A binder for this site on molybdenum cofactor guanylyltransferase from Streptosporangiales must grip a surface with few large hydrophobic side chains. The site offers a strand edge and a loop rich in small residues, with charged groups nearby. Burying its polar backbone costs hydrogen bonds to water, which the binder has to repay.

Target sequence: MTAYGGDVFDAVILAGGRAERLGGVDKPGLEVGGTPMVGNVAAAAREAGRVVIVGPARAIPGAVFVREDPPGAGPVPALRAGLAEVTAPWVVLLAGDLPFLAPSHLSTLLAQTGAGRGVVAVDGEGREQWLLGVWEAAGLREALAAYEGRSLRGLLAPLVGRRVPLPRQAWFDCDTRDDLEEARNERAG

Starting 64-residue minibinder: MTLRERIRRKLRRKLKGYPPDGKEKYVVMPDGDDLYMVEVTLSPDPRSPDFVLRIDDIRRVEPQ

Every structure and binding outcome here is computed rather than measured. Initially, binder Y26 pairs backbones with target F65, binder V28 rests on the target's A59–P61 loop, and binder K25 forms a salt bridge with target E85. Each round is compared with the reference, the best design so far. Replacements are always in the binder.

## Round 1

Would Y26V, L35I and Q64R hurt how the binder sticks to the target?

Result: No, likely no real effect, and the reference stays. Binder V26 keeps tyrosine's contacts with target A57 and F65, and I35 still touches target P61, suggesting that these contacts tolerate other hydrophobic shapes. R64 loses target P36, while binder V28 gains backbone bonds to target G62 and A63.

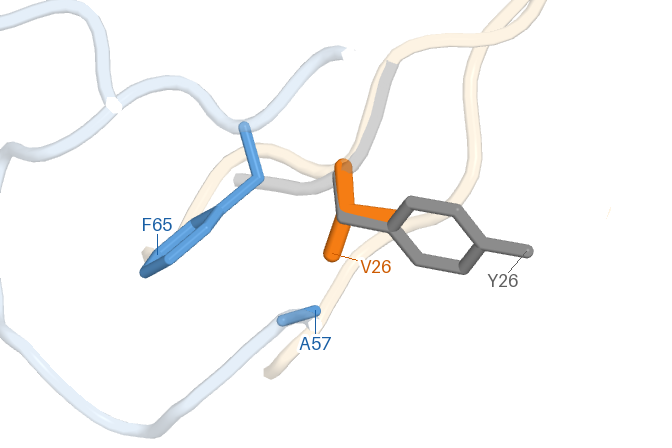
Y26V near target A57 and F65, with the old side chain gray, the new one orange and target residues blue. Throughout, dashed lines are the polar contacts of just the one model drawn; the text follows the consensus of the predictions, so the two can differ.

## Round 2

Does L35H make the binder bind better?

Result: Yes, predicted binding goes up, and L35H is carried forward. On the binder's second strand, histidine only grazes target P61, where leucine packed. However, binder P63 now meets P61 and binder Q64 bonds to the backbone of target A59, though binder K14 stops packing on target G62. The benefit may come indirectly, from the tail settling against the loop.

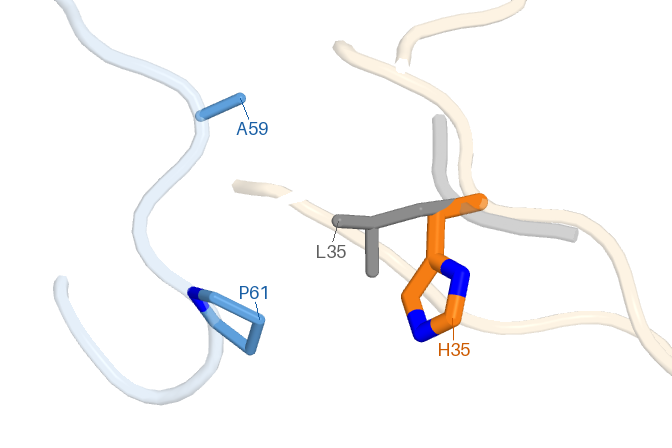
L35H beside target A59 and P61.

## Round 3

Does the K16R, P19L, E24D variant retain less affinity than the reference?

Result: Yes, far less is predicted, with no reliable pose. In the reference, the backbone of binder K16 bonds to target R50, P19 rests on target E85, and E24 brushes target F65 and V66. All are loop residues, and their effects cannot be separated.

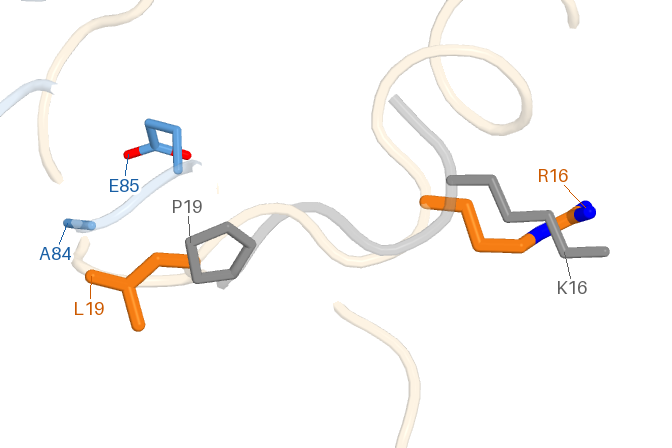
P19L and K16R, with target A84 and E85.

## Round 4

Would V28N weaken the binder's hold?

Result: Yes, it is predicted to hurt badly. On the binder's first strand, valine packs on target A59, I60 and P61. Asparagine gives up P61 and hydrogen-bonds to the backbone of target R58, I60 and A63. In this setting, those bonds may not repay the cost of stripping water from an amide.

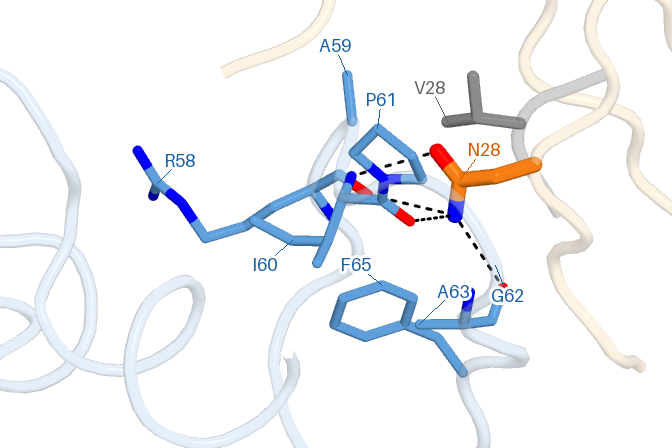
V28N against the target segment from R58 to A63.

## Round 5

Do K14S and Q64Y improve binding?

Result: No, predicted binding is much worse, and the complex cannot be placed with confidence. Serine is probably too short for the bond from K14, on the binder's helix, to the backbone of target G62. Tyrosine removes the terminal glutamine amide, which bonds to target A59. Either loss could matter.

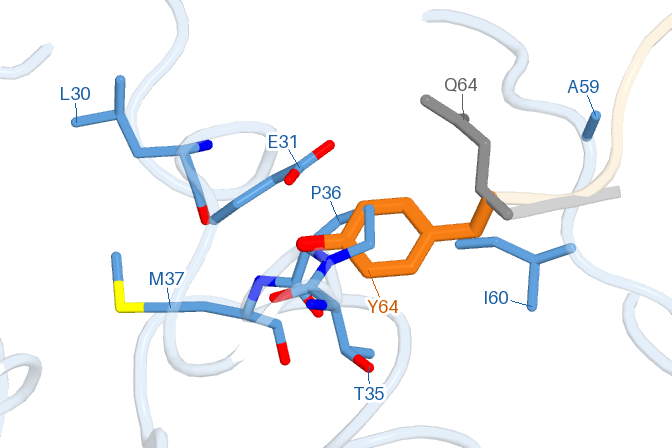
Q64Y overlaid on the reference pose, near target P36 and A59.

## Round 6

Does the K16M, D21A, V27H variant have less affinity than the reference?

Result: Yes, it is expected to have far less, and its pose is uncertain. The replacements remove charges near target R50 and E85 and put a polar ring where binder V27 packs on target V64. That hydrophobic patch may suit histidine poorly, but no replacement is isolated.

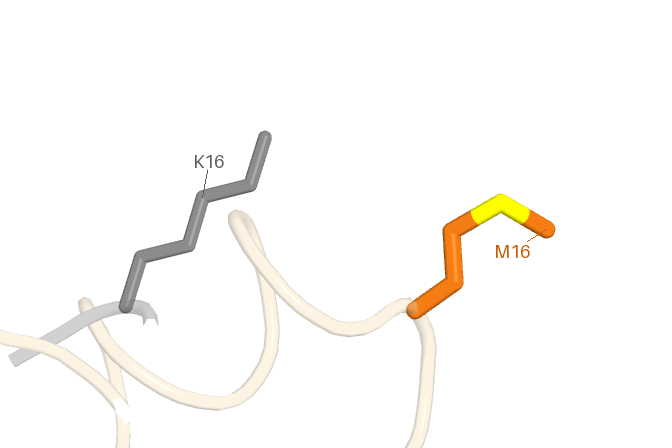
K16M overlaid on the reference pose, with no target residue close enough to draw.

## Round 7

Would P19S and R54T hurt binding?

Result: No, they should help, and both join the reference. Binder P19 only packed on target E85, whereas S19 hydrogen-bonds to E85 and to the backbone of target A84. Serine supplies a hydroxyl and a backbone NH, both absent in proline. Binder L15 also reaches target V64. Position 54 makes no lasting contact, so serine is the likelier contributor, though it is not tested alone.

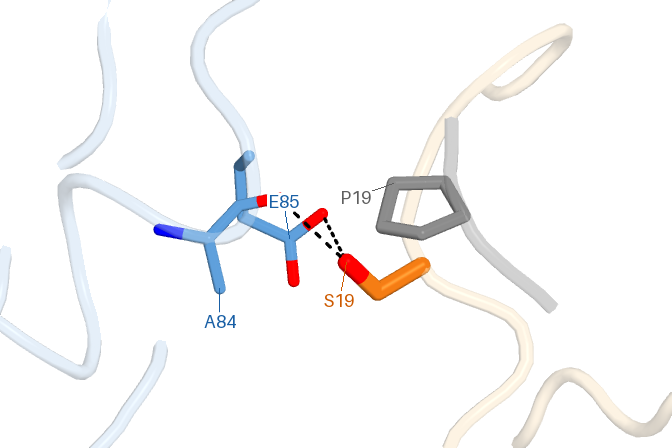
P19S beside target A84 and E85.

## Round 8

Does V28N make this updated binder bind better?

Result: No, it is predicted to bind far worse, now without a dependable pose. Valine's packing on target A59, I60 and P61 again appears hard to exchange for polar chemistry.

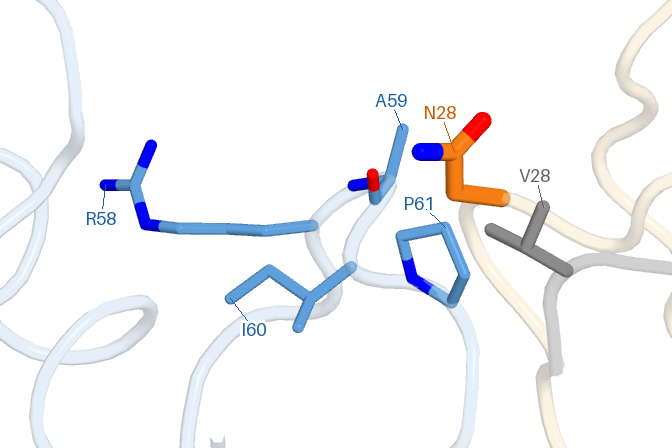
V28N overlaid on the reference pose, by target R58 to P61.

## Round 9

Does the K16Y variant retain less affinity than the reference?

Result: Yes, the predicted loss is large, and no convincing pose emerges. Binder K16 bonds to target R50 through its backbone, so the contacts do not explain this. A bulky ring might disturb the binder's loop.

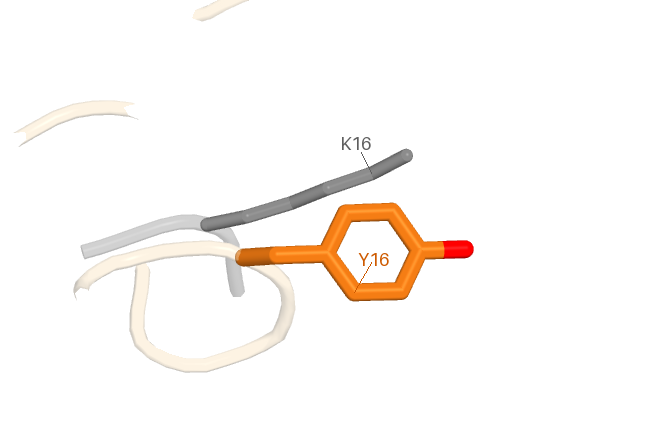
K16Y overlaid on the reference pose, with no target residue within drawing range.

## Round 10

Would K14H, K16D and V28H loosen the binder's grip?

Result: Yes, they are predicted to hurt severely, leaving the pose unresolved. Binder residues contacting target G62, R50 and the A59–P61 loop change together. Histidine may crowd that loop, but the damage could come from any of them.

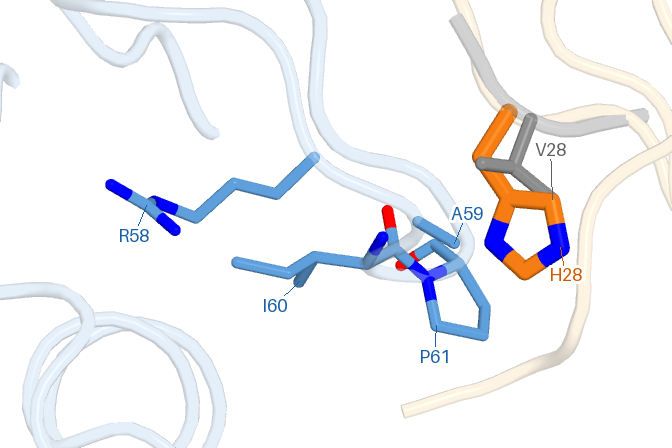
V28H with target R58, A59, I60 and P61.

## Round 11

Do V28N and M37L strengthen binding?

Result: No, modelled binding falls sharply, with no trustworthy pose. Binder M37, on the second strand, packs on target R58 and A59, so both replacements alter the same loop's covering. Shortening it to leucine does not rescue asparagine here.

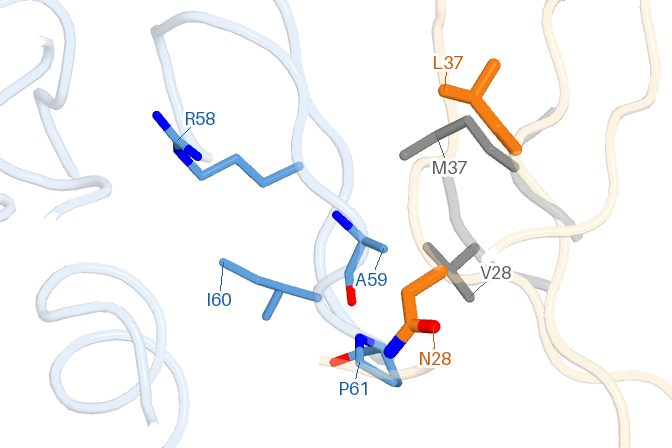
V28N and M37L overlaid on the reference pose, near target R58 to P61.

## Round 12

Does the L15F, Y26W, Q64M variant hold less affinity than the reference?

Result: Yes, it is predicted to hold less. Binder F15 keeps target V64, W26 adds packing on target F65 and V66, and M64 reaches target R58 but lacks glutamine's side-chain bond to A59. Meanwhile, binder V27 loses V64 and S19 loses its backbone bond to target E85. The extra bulk may displace existing contacts.

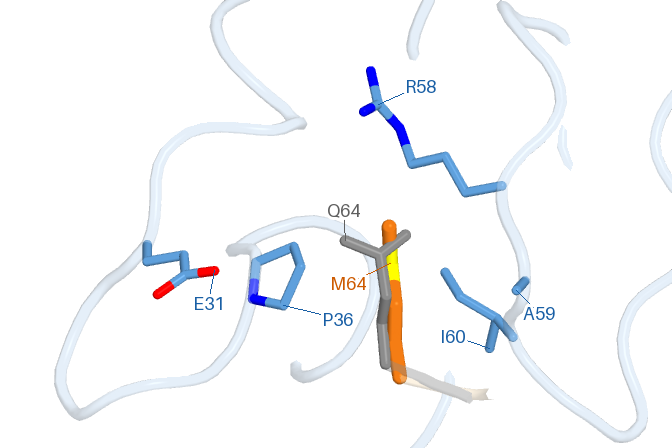
Q64M near target P36, R58 and A59.

## Round 13

Would S19Q and E24L hurt binding?

Result: Yes, a large drop is predicted, and the binder has no well-defined placement. Glutamine may be too long to reproduce serine's bonds to target A84 and E85. Binder E24 only skims target F65, but losing its charge could also contribute.

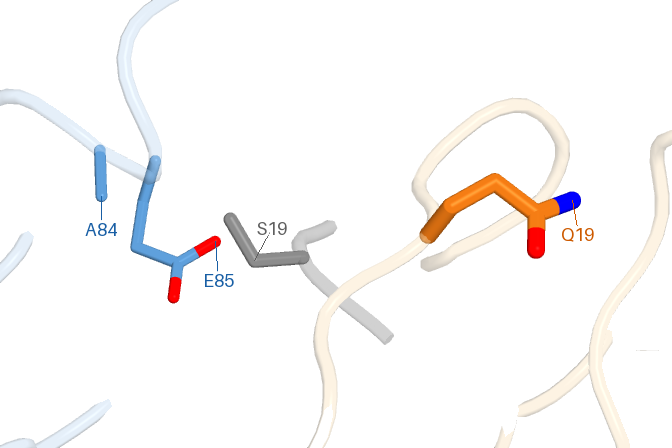
S19Q overlaid on the reference pose, beside target A84 and E85.

## Round 14

Do Y18F, F51P and D56Y make the binder bind better?

Result: Yes, computed binding improves, and all three are kept. Binder loop residue F18 packs on target R50, V64 and E85 just as tyrosine did, so the hydroxyl seems dispensable. Positions 51 and 56 stay off the interface, and the contacts leave the gain unexplained.

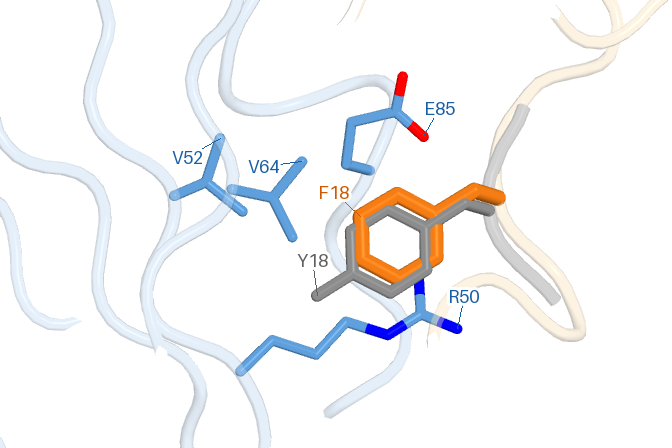
Y18F among target R50, V52, V64 and E85.

## Round 15

Does the K16R, V28N variant retain less affinity than the reference?

Result: Yes, much less is expected. Binder R16 preserves the bond to target R50, and N28 bonds to the backbone of target R58, I60 and A63. But binder S19 loses bonds to target A84 and E85, and L15 leaves target V64. Accommodating asparagine may shift the binder at their expense.

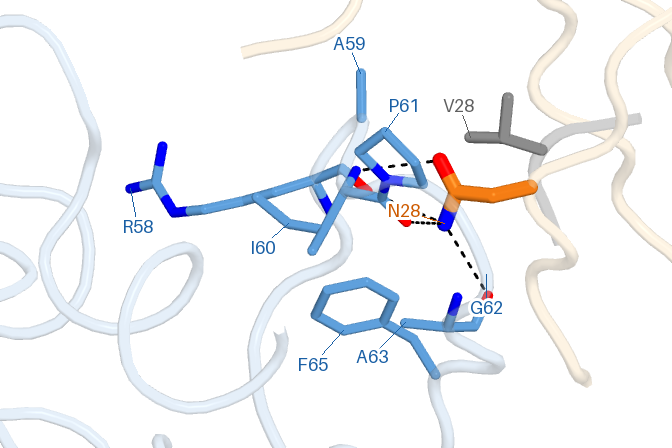
V28N facing target R58 to A63.

## Round 16

Would V28N, M37L and E39R hurt the binder's hold?

Result: No, they should actually help, and this becomes the reference. Binder N28 again bonds to the backbone of target R58, I60 and A63, and H35 packs on target P61. L37 keeps only R58 of methionine's A57–A59 contacts, and L15 leaves target V64.

R39, on the second strand, has no consistent target contact, though reversing its charge could alter the binder's sheet. This design differs from the round 11 variant by both E39R and the round 14 replacements, so the credit cannot go to R39 alone.

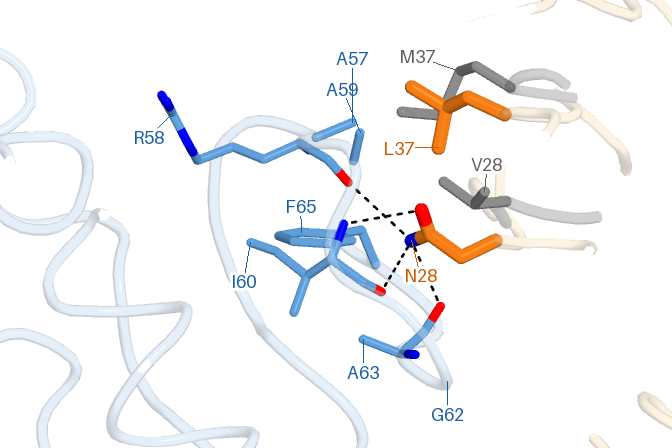
V28N and M37L along target A57 to I60, with A63.

## Round 17

Do K16Q and Q64R improve binding?

Result: No, predicted binding stays about the same, and neither is kept. Binder Q16 retains the backbone bond to target R50, so lysine's charge looks unnecessary here. R64 gains a salt bridge with target E31 but stops packing on A59, and binder H35 loses target P61. These shifts may cancel.

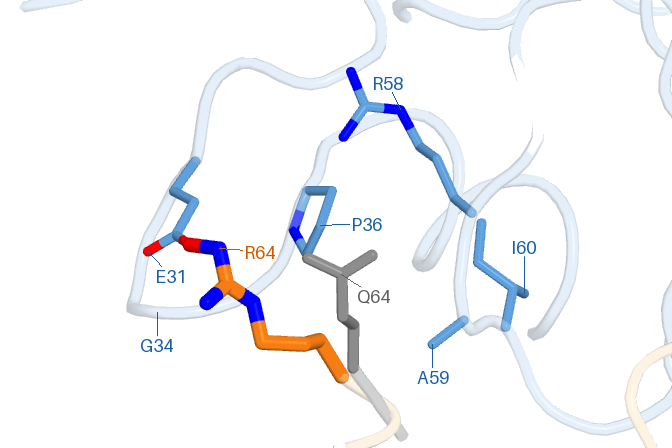
Q64R near target E31, P36 and A59.

## Round 18

Does the D21Y variant retain less affinity than the reference?

Result: Yes, far less is predicted. Binder D21 lies near the like charge of target E85, so removing it might seem helpful. Y21 makes no stable target contact, though binder K23 now touches target D69. The contacts do not explain the loss; aspartate may help shape its own loop.

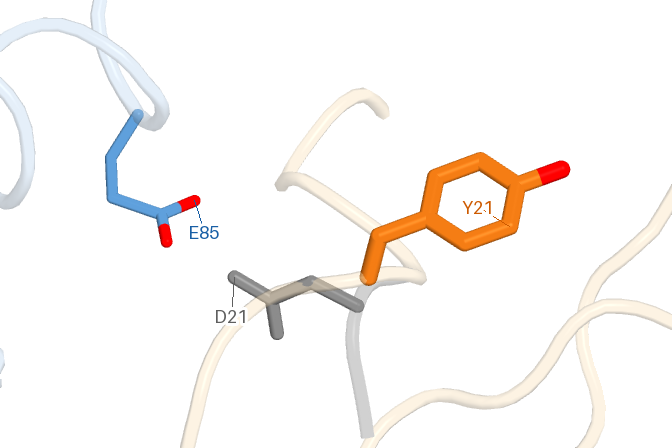
D21Y with target E85.

## What the target wants

The best design comes from round 16 and is predicted to bind far better than the start, with a confidently modelled interface. It carries Y18F, P19S, V28N, L35H, M37L, E39R, F51P, R54T and D56Y.

Final sequence: MTLRERIRRKLRRKLKGFSPDGKEKYVNMPDGDDHYLVRVTLSPDPRSPDPVLTIYDIRRVEPQ

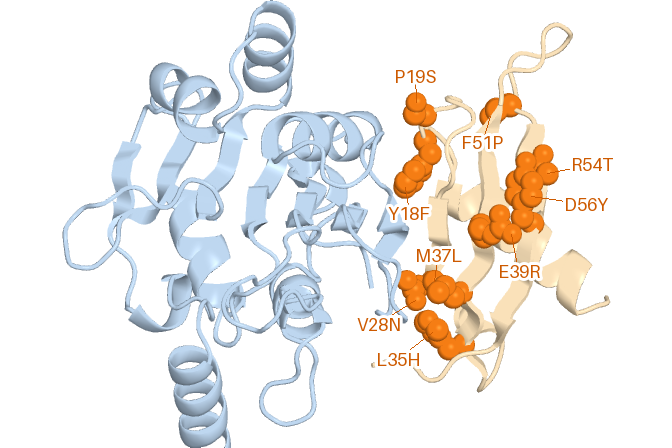
The final complex, with the target pale blue, the binder pale orange and side chains differing from the start as orange spheres.

The predictions favor backbone pairing between binder position 26 and target F65, with an aromatic ring at 18 and valine at 27 covering target V64. Near target E85, they favor serine at 19, lysine at 25 and aspartate at 21, despite its charge. Binder K14 reaches target G62, while position 16 bonds to target R50 through its backbone and appears to accept lysine or glutamine.

Along the target's R58–A63 stretch, the predictions favor histidine at binder position 35, a hydrophobic side chain at 37 and a close-fitting tail ending in glutamine or arginine. Valine is the dependable choice at 28; asparagine is favored only alongside L37 and R39 in the final background. The predictions argue against tyrosine at 16 or 21, and against adding bulk or hydrogen bonds at the cost of contacts elsewhere.